The target is a DUF5666 domain-containing protein from an Armatimonadota bacterium.

Target sequence: MLRKWLWLGVLAVATSAFAQTYTVQGSAGWGTAVNENGKPGFFRYEVKKIINNDTQKVALQGFFHFTAVNREERTEATVSLVKLTAYGQRITENEKVAEFKGLAVLSVVSPRGGKRVRGEVTVVVKDNRAPNVQEGAPDEILVRFVAGDSTKPFVFKGKVVRGDIVIFERHFPR

Starting minibinder sequence: MTLEELVAIGEAFWRVAFVPMMRLDYDAPKGSPEAERLRRAIEELMDRFDAWYNPLFEELEERELQ

Folding the sequences together gives this model.
């Protein structure tokens, strides 16, 4: 299911620069994660780093949306990526993990009203398909948002209970 | 249309369409027929949205790479 997302991004790169070679590193996913307090967070994203192997130039592209729900407080917090500014990943025998950052907006809606602030998001995802990870271990997502003038971050850390996270690397044209 | 405007449409669709459906899926018993129907509906909606969205995204993205 999530693999179809990678195909469209790959075609765009190949079309625009077919005379050169590229490496694409990225992560995509959608689903529901639950934190240690039993609260759900919903996510959907696709982010990638496109490396021109001939020039070493890097392009960053993607989207990220995340909504944390606290039913008891009737509060929803949505973090949306505006511009991807960093992406890195590590694929080893022991882990598949990606970290990305960008300019983002946090929107909070509650009975007391709405709040919208700009800041920076950091997202860390773990994909459970690493060779030395026990089969059936849940994927993980960490979302950390810091407003430009605030020291108190918004943080959600959870295990994926529905859906999937994929971390990938592709080489083009070969 | 700009790439930024397209991304904003994506965010709006997330908040209005996907999140409500994902909340209903989460509230349904895991593995239930209701949860399975909701997940299939979410994926179908993603497919239909992406069929419209992704060609536009590729076109705008290609302009930025040139």
């Amino acid at each position: 299911m999530l693999r179809k997302w990678l195909w469209l991004g790959v075609l765009a790169v190949a079309t625009s620069a077919f005379a050169q070679t590229y490496t694409v590193q990225g992560s995509a996913g959608w689903g529901t994660a639950v934190n240690e307090n039993g609260k759900p967070g919903f996510f959907r994203y696709e982010v990638k780093k496109i490396i021109n192997n001939d020039t070493q130039k890097v392009a960053l592209q993607g989207f990220f949306h995340f909504t944390a729900v606290n039913r008891e407080e009737r509060t929803e917090a949505t973090v949306s990526l505006v511009k991807l500014t960093a992406y890195g990943q590590r694929i080893t025998e022991n882990e598949k993990v990606a970290e990305f950052k960008g300019l983002a907006v946090l929107s909070v809606v509650s009975p007391r009203g709405g709040k919208r602030v700009r800041g920076e998001v950091t997202v860390v995802v773990k994909d459970n398909r690493a060779p030395n990870v026990q089969e059936g271990a849940p994927d993980e997502i960490l979302v950390r948002f810091v407003a430009g003038d605030s020291t108190k971050p918004f943080v959600f850390k959870g295990k994926v209970v529905r859906g999937d996270i994929v971390i990938f690397e592709r080489h083009f044209p070969r | 249309m700009t790439l930024e405007e397209l991304v904003a449409i994506g965010e709006a669709f997330w908040r209005v369409a996907f999140v409500p459906m994902m909340r209903l899926d989460y509230d349904a018993p895991k593995g239930s027929p209701e949860a399975e129907r909701l997940r299939r509906a979410i994926e179908e909606l993603m497919d239909r949205f992406d069929a419209w969205y992704n060609p536009l995204f590729e076109e705008l993205e290609e302009r930025e790479l040139q």

All structures and outcomes described here are a structural model's predictions, plausible but not verified by experiment.

The first mutant of the binder, I42→V + E43→M, ranked lower than the starting design. Both positions lie in helix 2 and had packed against target W30. The shorter valine no longer held that contact, while the methionine kept it and also reached target M1. The pose shifted, and binder E11 lost its packing on target S80. Thinner cover for the large W30 ring may have been the cost, though neither substitution was tested alone.

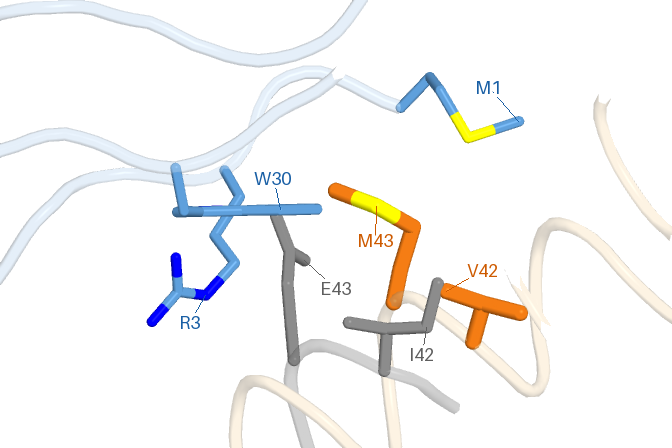
I42→V + E43→M near target M1, R3 and W30, with old side chains in gray, new ones in orange and target residues in blue. The close-ups each come from a single predicted structure, whose polar contacts are dashed; the text goes by what most predictions agree on, which may be fewer bonds.

R15→T + D27→Y + L65→R was predicted to be severely damaging. In helix 1 of the binder, R15 had rested on target T78 and D27 had formed a salt bridge with target R71, whereas binder L65 had no stable contact. The model could not place this mutant with confidence, so there were no new contacts to interpret. Removing the charge opposite R71 was one plausible cause.

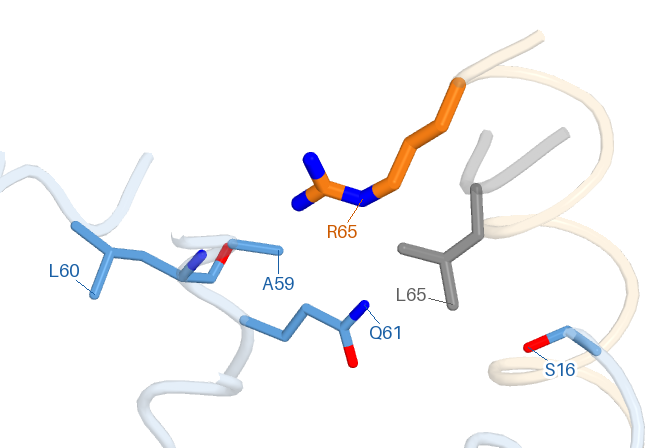
L65→R, laid onto the earlier design's pose, near target S16, A59, L60 and Q61.

V19→L + I42→Y + N54→W ranked far lower than the starting design. The leucine kept the valine's contact with target T67 and added F42, and the tyrosine stayed on target W30. Binder position 54, previously free, now packed on target E46, K48 and Q61 to F63 and hydrogen-bonded to E46. However, the pose moved, and binder Y26 left target V34. The added bulk may have gained peripheral contacts at the expense of the central fit.

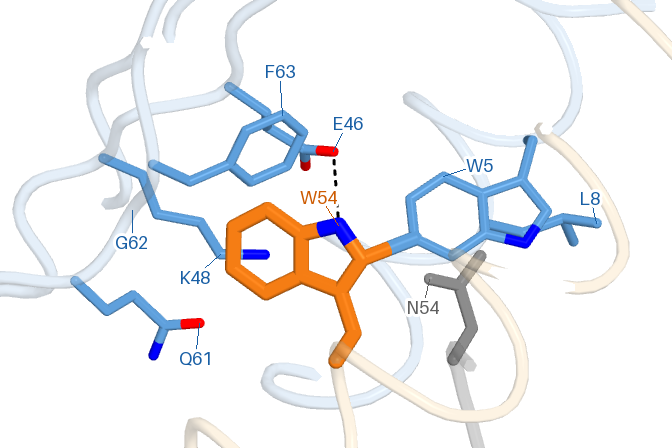
N54→W among target E46, K48, Q61, G62 and F63.

D25→Y + D47→S was predicted to bind better and became the running best. Binder D25, in helix 1, had made a salt bridge and a backbone hydrogen bond with target R162. The tyrosine instead packed on both R162 and target W30, and neighboring binder Y26 gained target V161. An aromatic ring can lie against both an arginine and a tryptophan, which probably outweighed the lost charge pair. Binder position 47 had no lasting contact in either form.

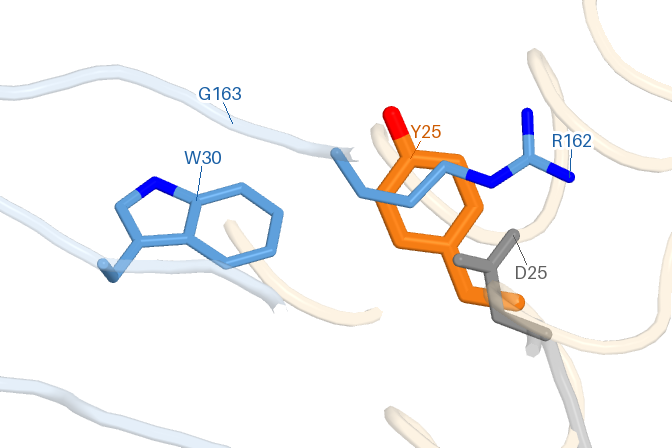
D25→Y beside target W30, R162 and G163.

V7→H + G31→R + R39→N was much less likely to bind, by the model, than the running best. Binder V7 had packed on target V82, but the more polar histidine only grazed that area. The asparagine gave up the contact between binder R39 and target W30, and the new loop arginine found no partner. Binder Y25 also lost W30, and binder Y26 lost target V161 and R162. Weaker packing at both ends of helix 1 could explain the drop.

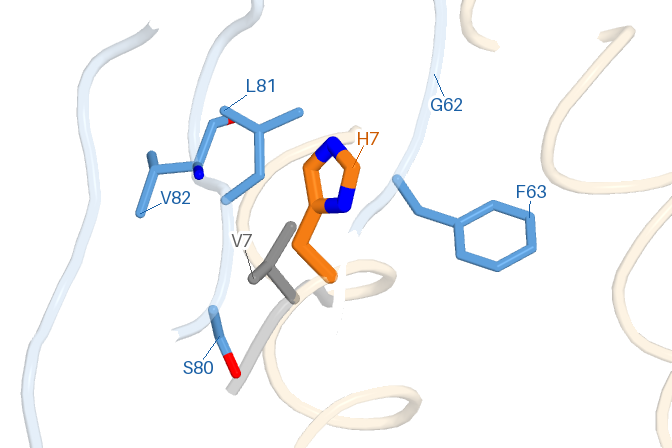
V7→H near target G62, F63, S80, L81 and V82.

L3→I + R15→S + A28→D ranked lower. Binder position 3 only brushed target V82 before and after. The short serine nearly lost target T78, on which the arginine had packed. The aspartate in the loop retained the backbone hydrogen bond to target R162, although binder Y26 lost its own. Both mutants that shortened binder R15 fared badly, suggesting that its reach mattered, but each carried other substitutions.

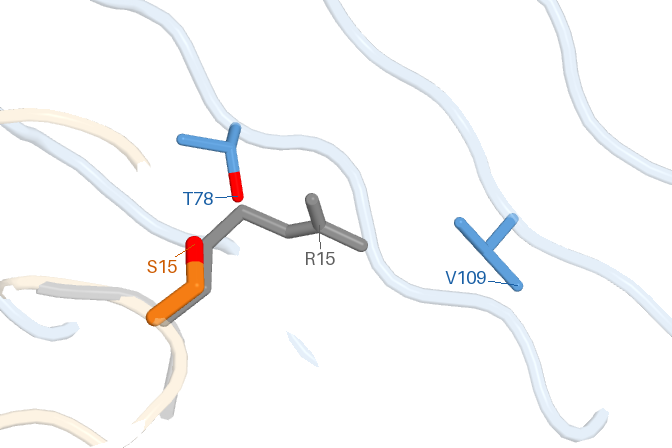
R15→S near target T78 and V109.

P29→E + N54→V was predicted to be tolerated, with no clear gain, and was not kept. Binder position 29, in the loop, stayed at the fringe of target R162 without forming a salt bridge. The valine just reached target F63, where binder Y53 and F57 now packed, and binder F18 picked up target R44. These extra contacts brought no evident benefit.

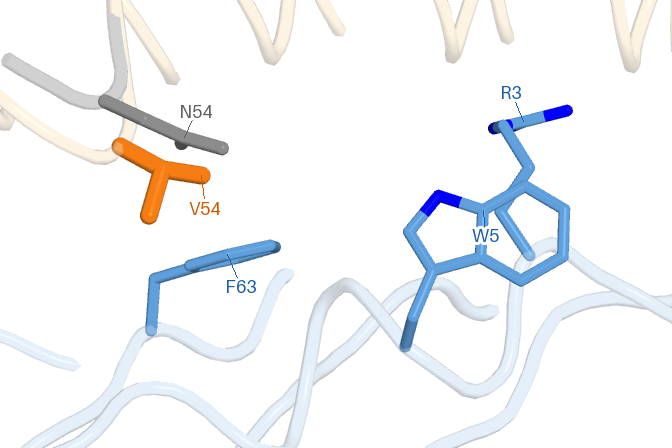
N54→V near target R3, W5 and F63.

R23→I + S47→D + E61→Q ranked higher and became the running best. Binder R23, in helix 1, had packed on target F42 and formed a salt bridge with target E76. Isoleucine kept the packing without the charge. It may have suited the aromatic surface better, and it removed a positive charge from the vicinity of target R71. The restored aspartate at binder position 47 made no stable contact, and position 61 still only skimmed target L60 and Q61, so position 23 was the likeliest source of the gain.

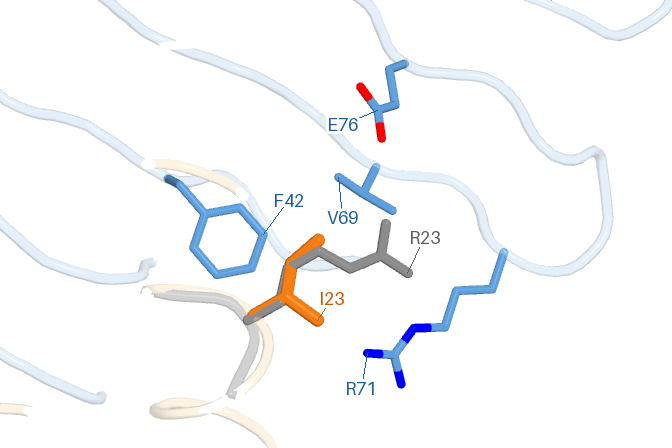
R23→I near target F42, V69, R71 and E76.

E11→A + D27→E left the ranking essentially unchanged and was not adopted. Binder E11 had packed on target S80, hydrogen-bonded to S107 and formed a salt bridge with R116, whereas alanine only grazed target H65 and S80. The glutamate at binder position 27 preserved the salt bridge to target R71. The polar contacts of E11 seemed dispensable, perhaps because water competes well for such groups.

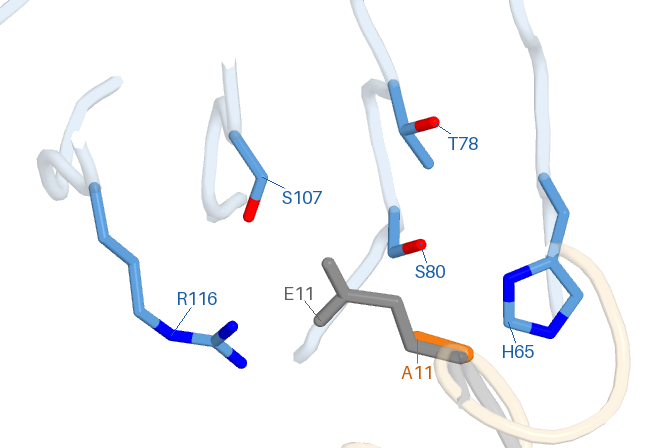
E11→A near target H65, T78, S80, S107 and R116.

A8→E + D27→E was also predicted to be tolerated, and the running best stayed in place. Binder A8 had made no stable contact, and the glutamate approached target R116 without pairing with it. Binder position 27 again held its salt bridge to target R71, which appeared to accept either length of acidic side chain.

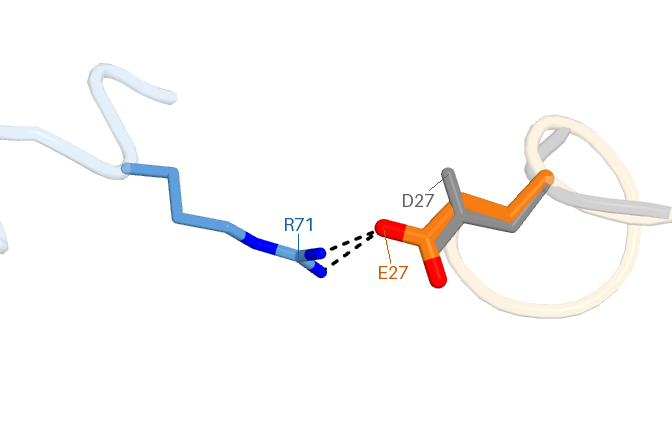
D27→E opposite target R71.

A12→R + F49→E + L65→A ranked about level with the running best and was not carried forward. Binder positions 12 and 65 stayed clear of the target. The glutamate in helix 2 made a new salt bridge with target R44, on which binder F18 now packed too. Since binder D50 already paired with that arginine in the starting design, another acid may have had little to add.

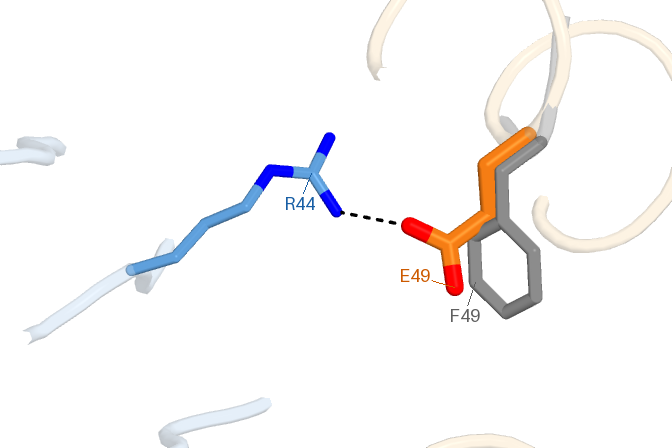
F49→E opposite target R44.

L3→I + V7→W was predicted to be advantageous and became the running best. Near the start of helix 1, the valine had made only glancing contact with target L81 and V82. Tryptophan packed across target S80, L81, V82 and V105 and hydrogen-bonded to the L81 backbone. Its broad ring and NH group seemed well matched to this partly hydrophobic strand surface. Binder E11 traded target S80 and S107 for H65. Binder position 3 had no stable contact before or after, so the tryptophan probably drove the gain.

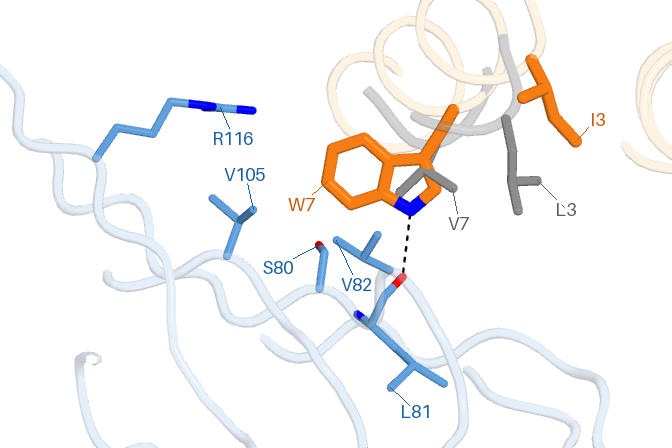
L3→I + V7→W near target S80, L81, V82, V105 and R116.

I23→L + Y25→A was predicted to bind far worse. The leucine kept target F42 and added V69, but alanine lost everything the tyrosine had done at target W30 and R162. The pose shifted, and further along helix 1, binder W7 lost target V105, binder E11 lost target R116 and binder R15 lost target T78. Together with the earlier gain from tyrosine, this pointed to binder Y25 as an anchor, although the leucine may have contributed.

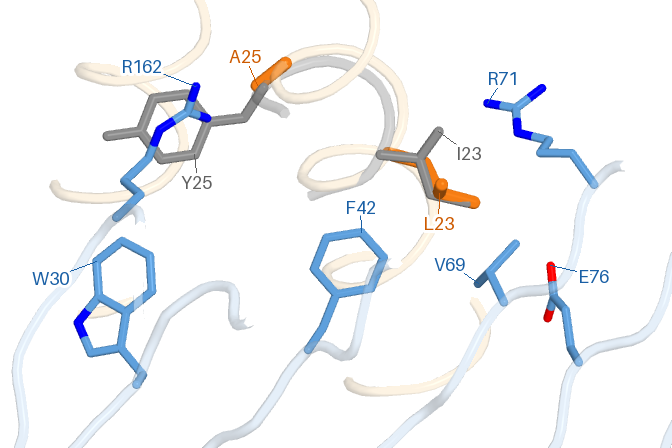
I23→L + Y25→A near target W30, F42, V69, R71, E76 and R162.

I23→Y + D27→E + M46→K ranked lower. The tyrosine extended beyond target F42 to V69 and R71, hydrogen-bonding to the latter, while the glutamate kept the R71 salt bridge. Binder M46, in helix 2, had packed on target W30 and R44, but lysine kept only W30. Because D27→E had been tolerated before, the likelier causes were a positive charge placed near target R44 or excess bulk at binder position 23.

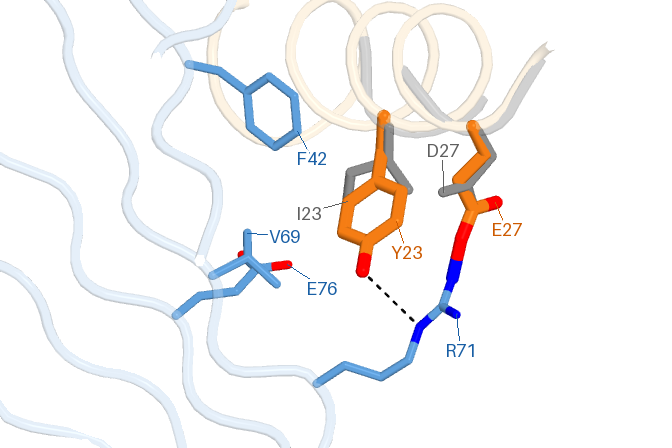
I23→Y + D27→E near target F42, V69, R71 and E76.

I23→V + K30→E was about as likely to bind, by the model, as the running best, which was retained. Valine packed on target F42 as isoleucine had, so a smaller branched side chain seemed sufficient. Binder K30, in the loop, had hydrogen-bonded to the backbone of target V161 and packed on target R162. The glutamate kept only a faint contact with R162, at no apparent cost.

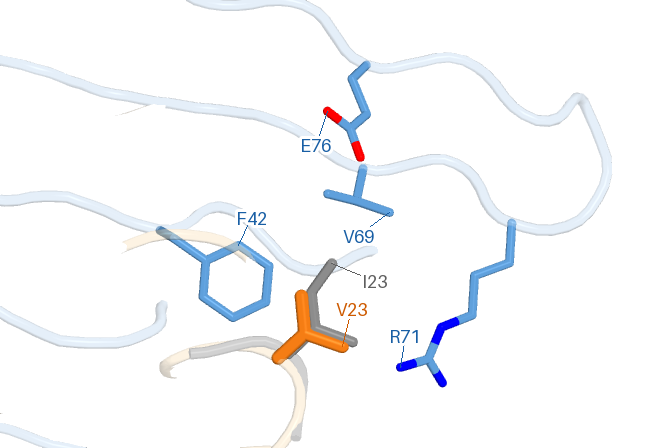
I23→V near target F42, V69, R71 and E76.

V19→I + M22→L was predicted to be damaging. Both positions sit in the middle of helix 1. Isoleucine stayed on target T67, and leucine kept the methionine's contacts with target W30 and F42 while adding G31. Yet binder W7 lost target V105, binder R15 lost target T78 and binder K30 lost target V161. The local contacts did not explain the result, though a larger or less flexible side chain here may have altered how the helix sat.

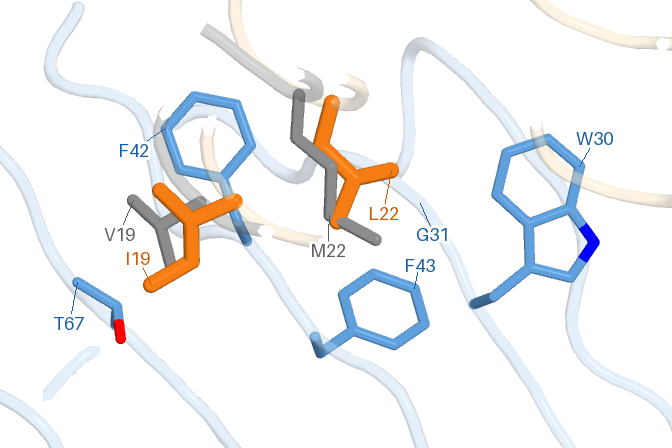
V19→I + M22→L near target W30, G31, F42, F43 and T67.

D27→N + F49→L ranked far lower. Asparagine is close to aspartate in size but uncharged, and the salt bridge to target R71 vanished with nothing in its place. Binder position 49 remained marginal to target R44, and binder R15 lost target T78. Since position 49 had accepted glutamate earlier, the missing charge at position 27 was the more probable cause.

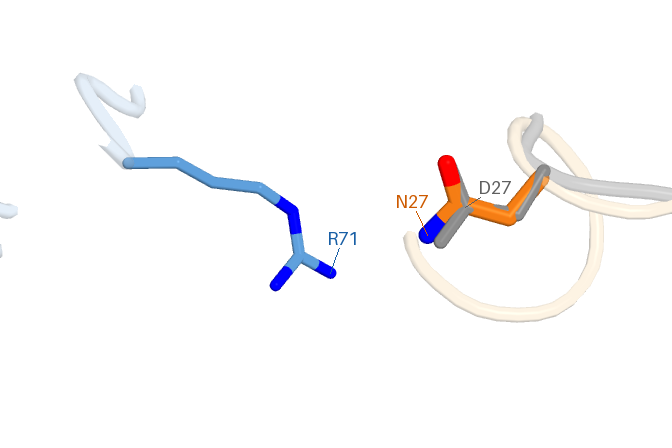
D27→N opposite target R71.

The best design overall carried L3→I + V7→W + R23→I + D25→Y + E61→Q, with position 47 back at its original aspartate. It ranked far higher than the starting design, and its interface was confidently predicted.

Final minibinder sequence: MTIEELWAIGEAFWRVAFVPMMILYYDAPKGSPEAERLRRAIEELMDRFDAWYNPLFEELQERELQ

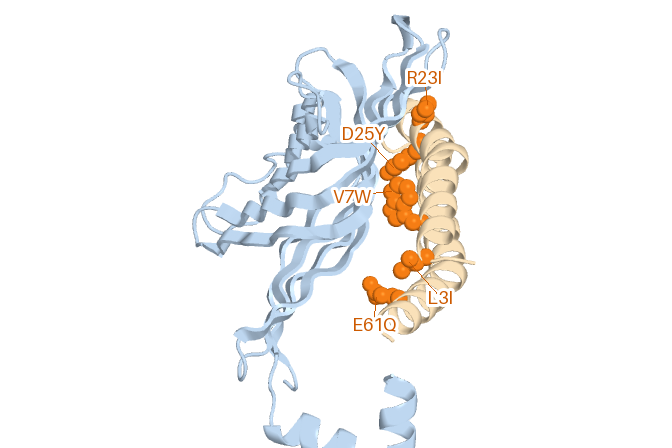
The final complex, with the target in pale blue, the binder in pale orange and the side chains that differ from the start as orange spheres.

The predictions favor a binder that lays helix 1 across the target's strands and holds it there with aromatic side chains. Binder W7 covers target S80 to V82 and V105, and binder Y25 lies against target W30 and R162. Binder W14 spans target F42 to R44 and H65 to T67, while binder Y26 meets target T32, V34, P40, F42 and V161, though neither W14 nor Y26 was varied. Between these rings, the model prefers modest hydrophobic residues: valine at binder position 19, methionine at 22, and isoleucine or valine at 23. In helix 2, binder R39, I42, E43 and M46 surround target W30, and binder D50 pairs with target R44.

The charge most worth keeping appears to be an aspartate or glutamate at binder position 27, facing target R71. Binder positions 8, 11, 12, 29, 30 and 49 look more forgiving. The predictions argue against neutralizing position 27, stripping the ring from 25, shortening R15, enlarging V19, putting lysine at 46 or thinning the cover on target W30, although all of these were tested alongside other substitutions. Extra contacts at the periphery did not reliably help, and mutants that shifted the pose consistently ranked lower.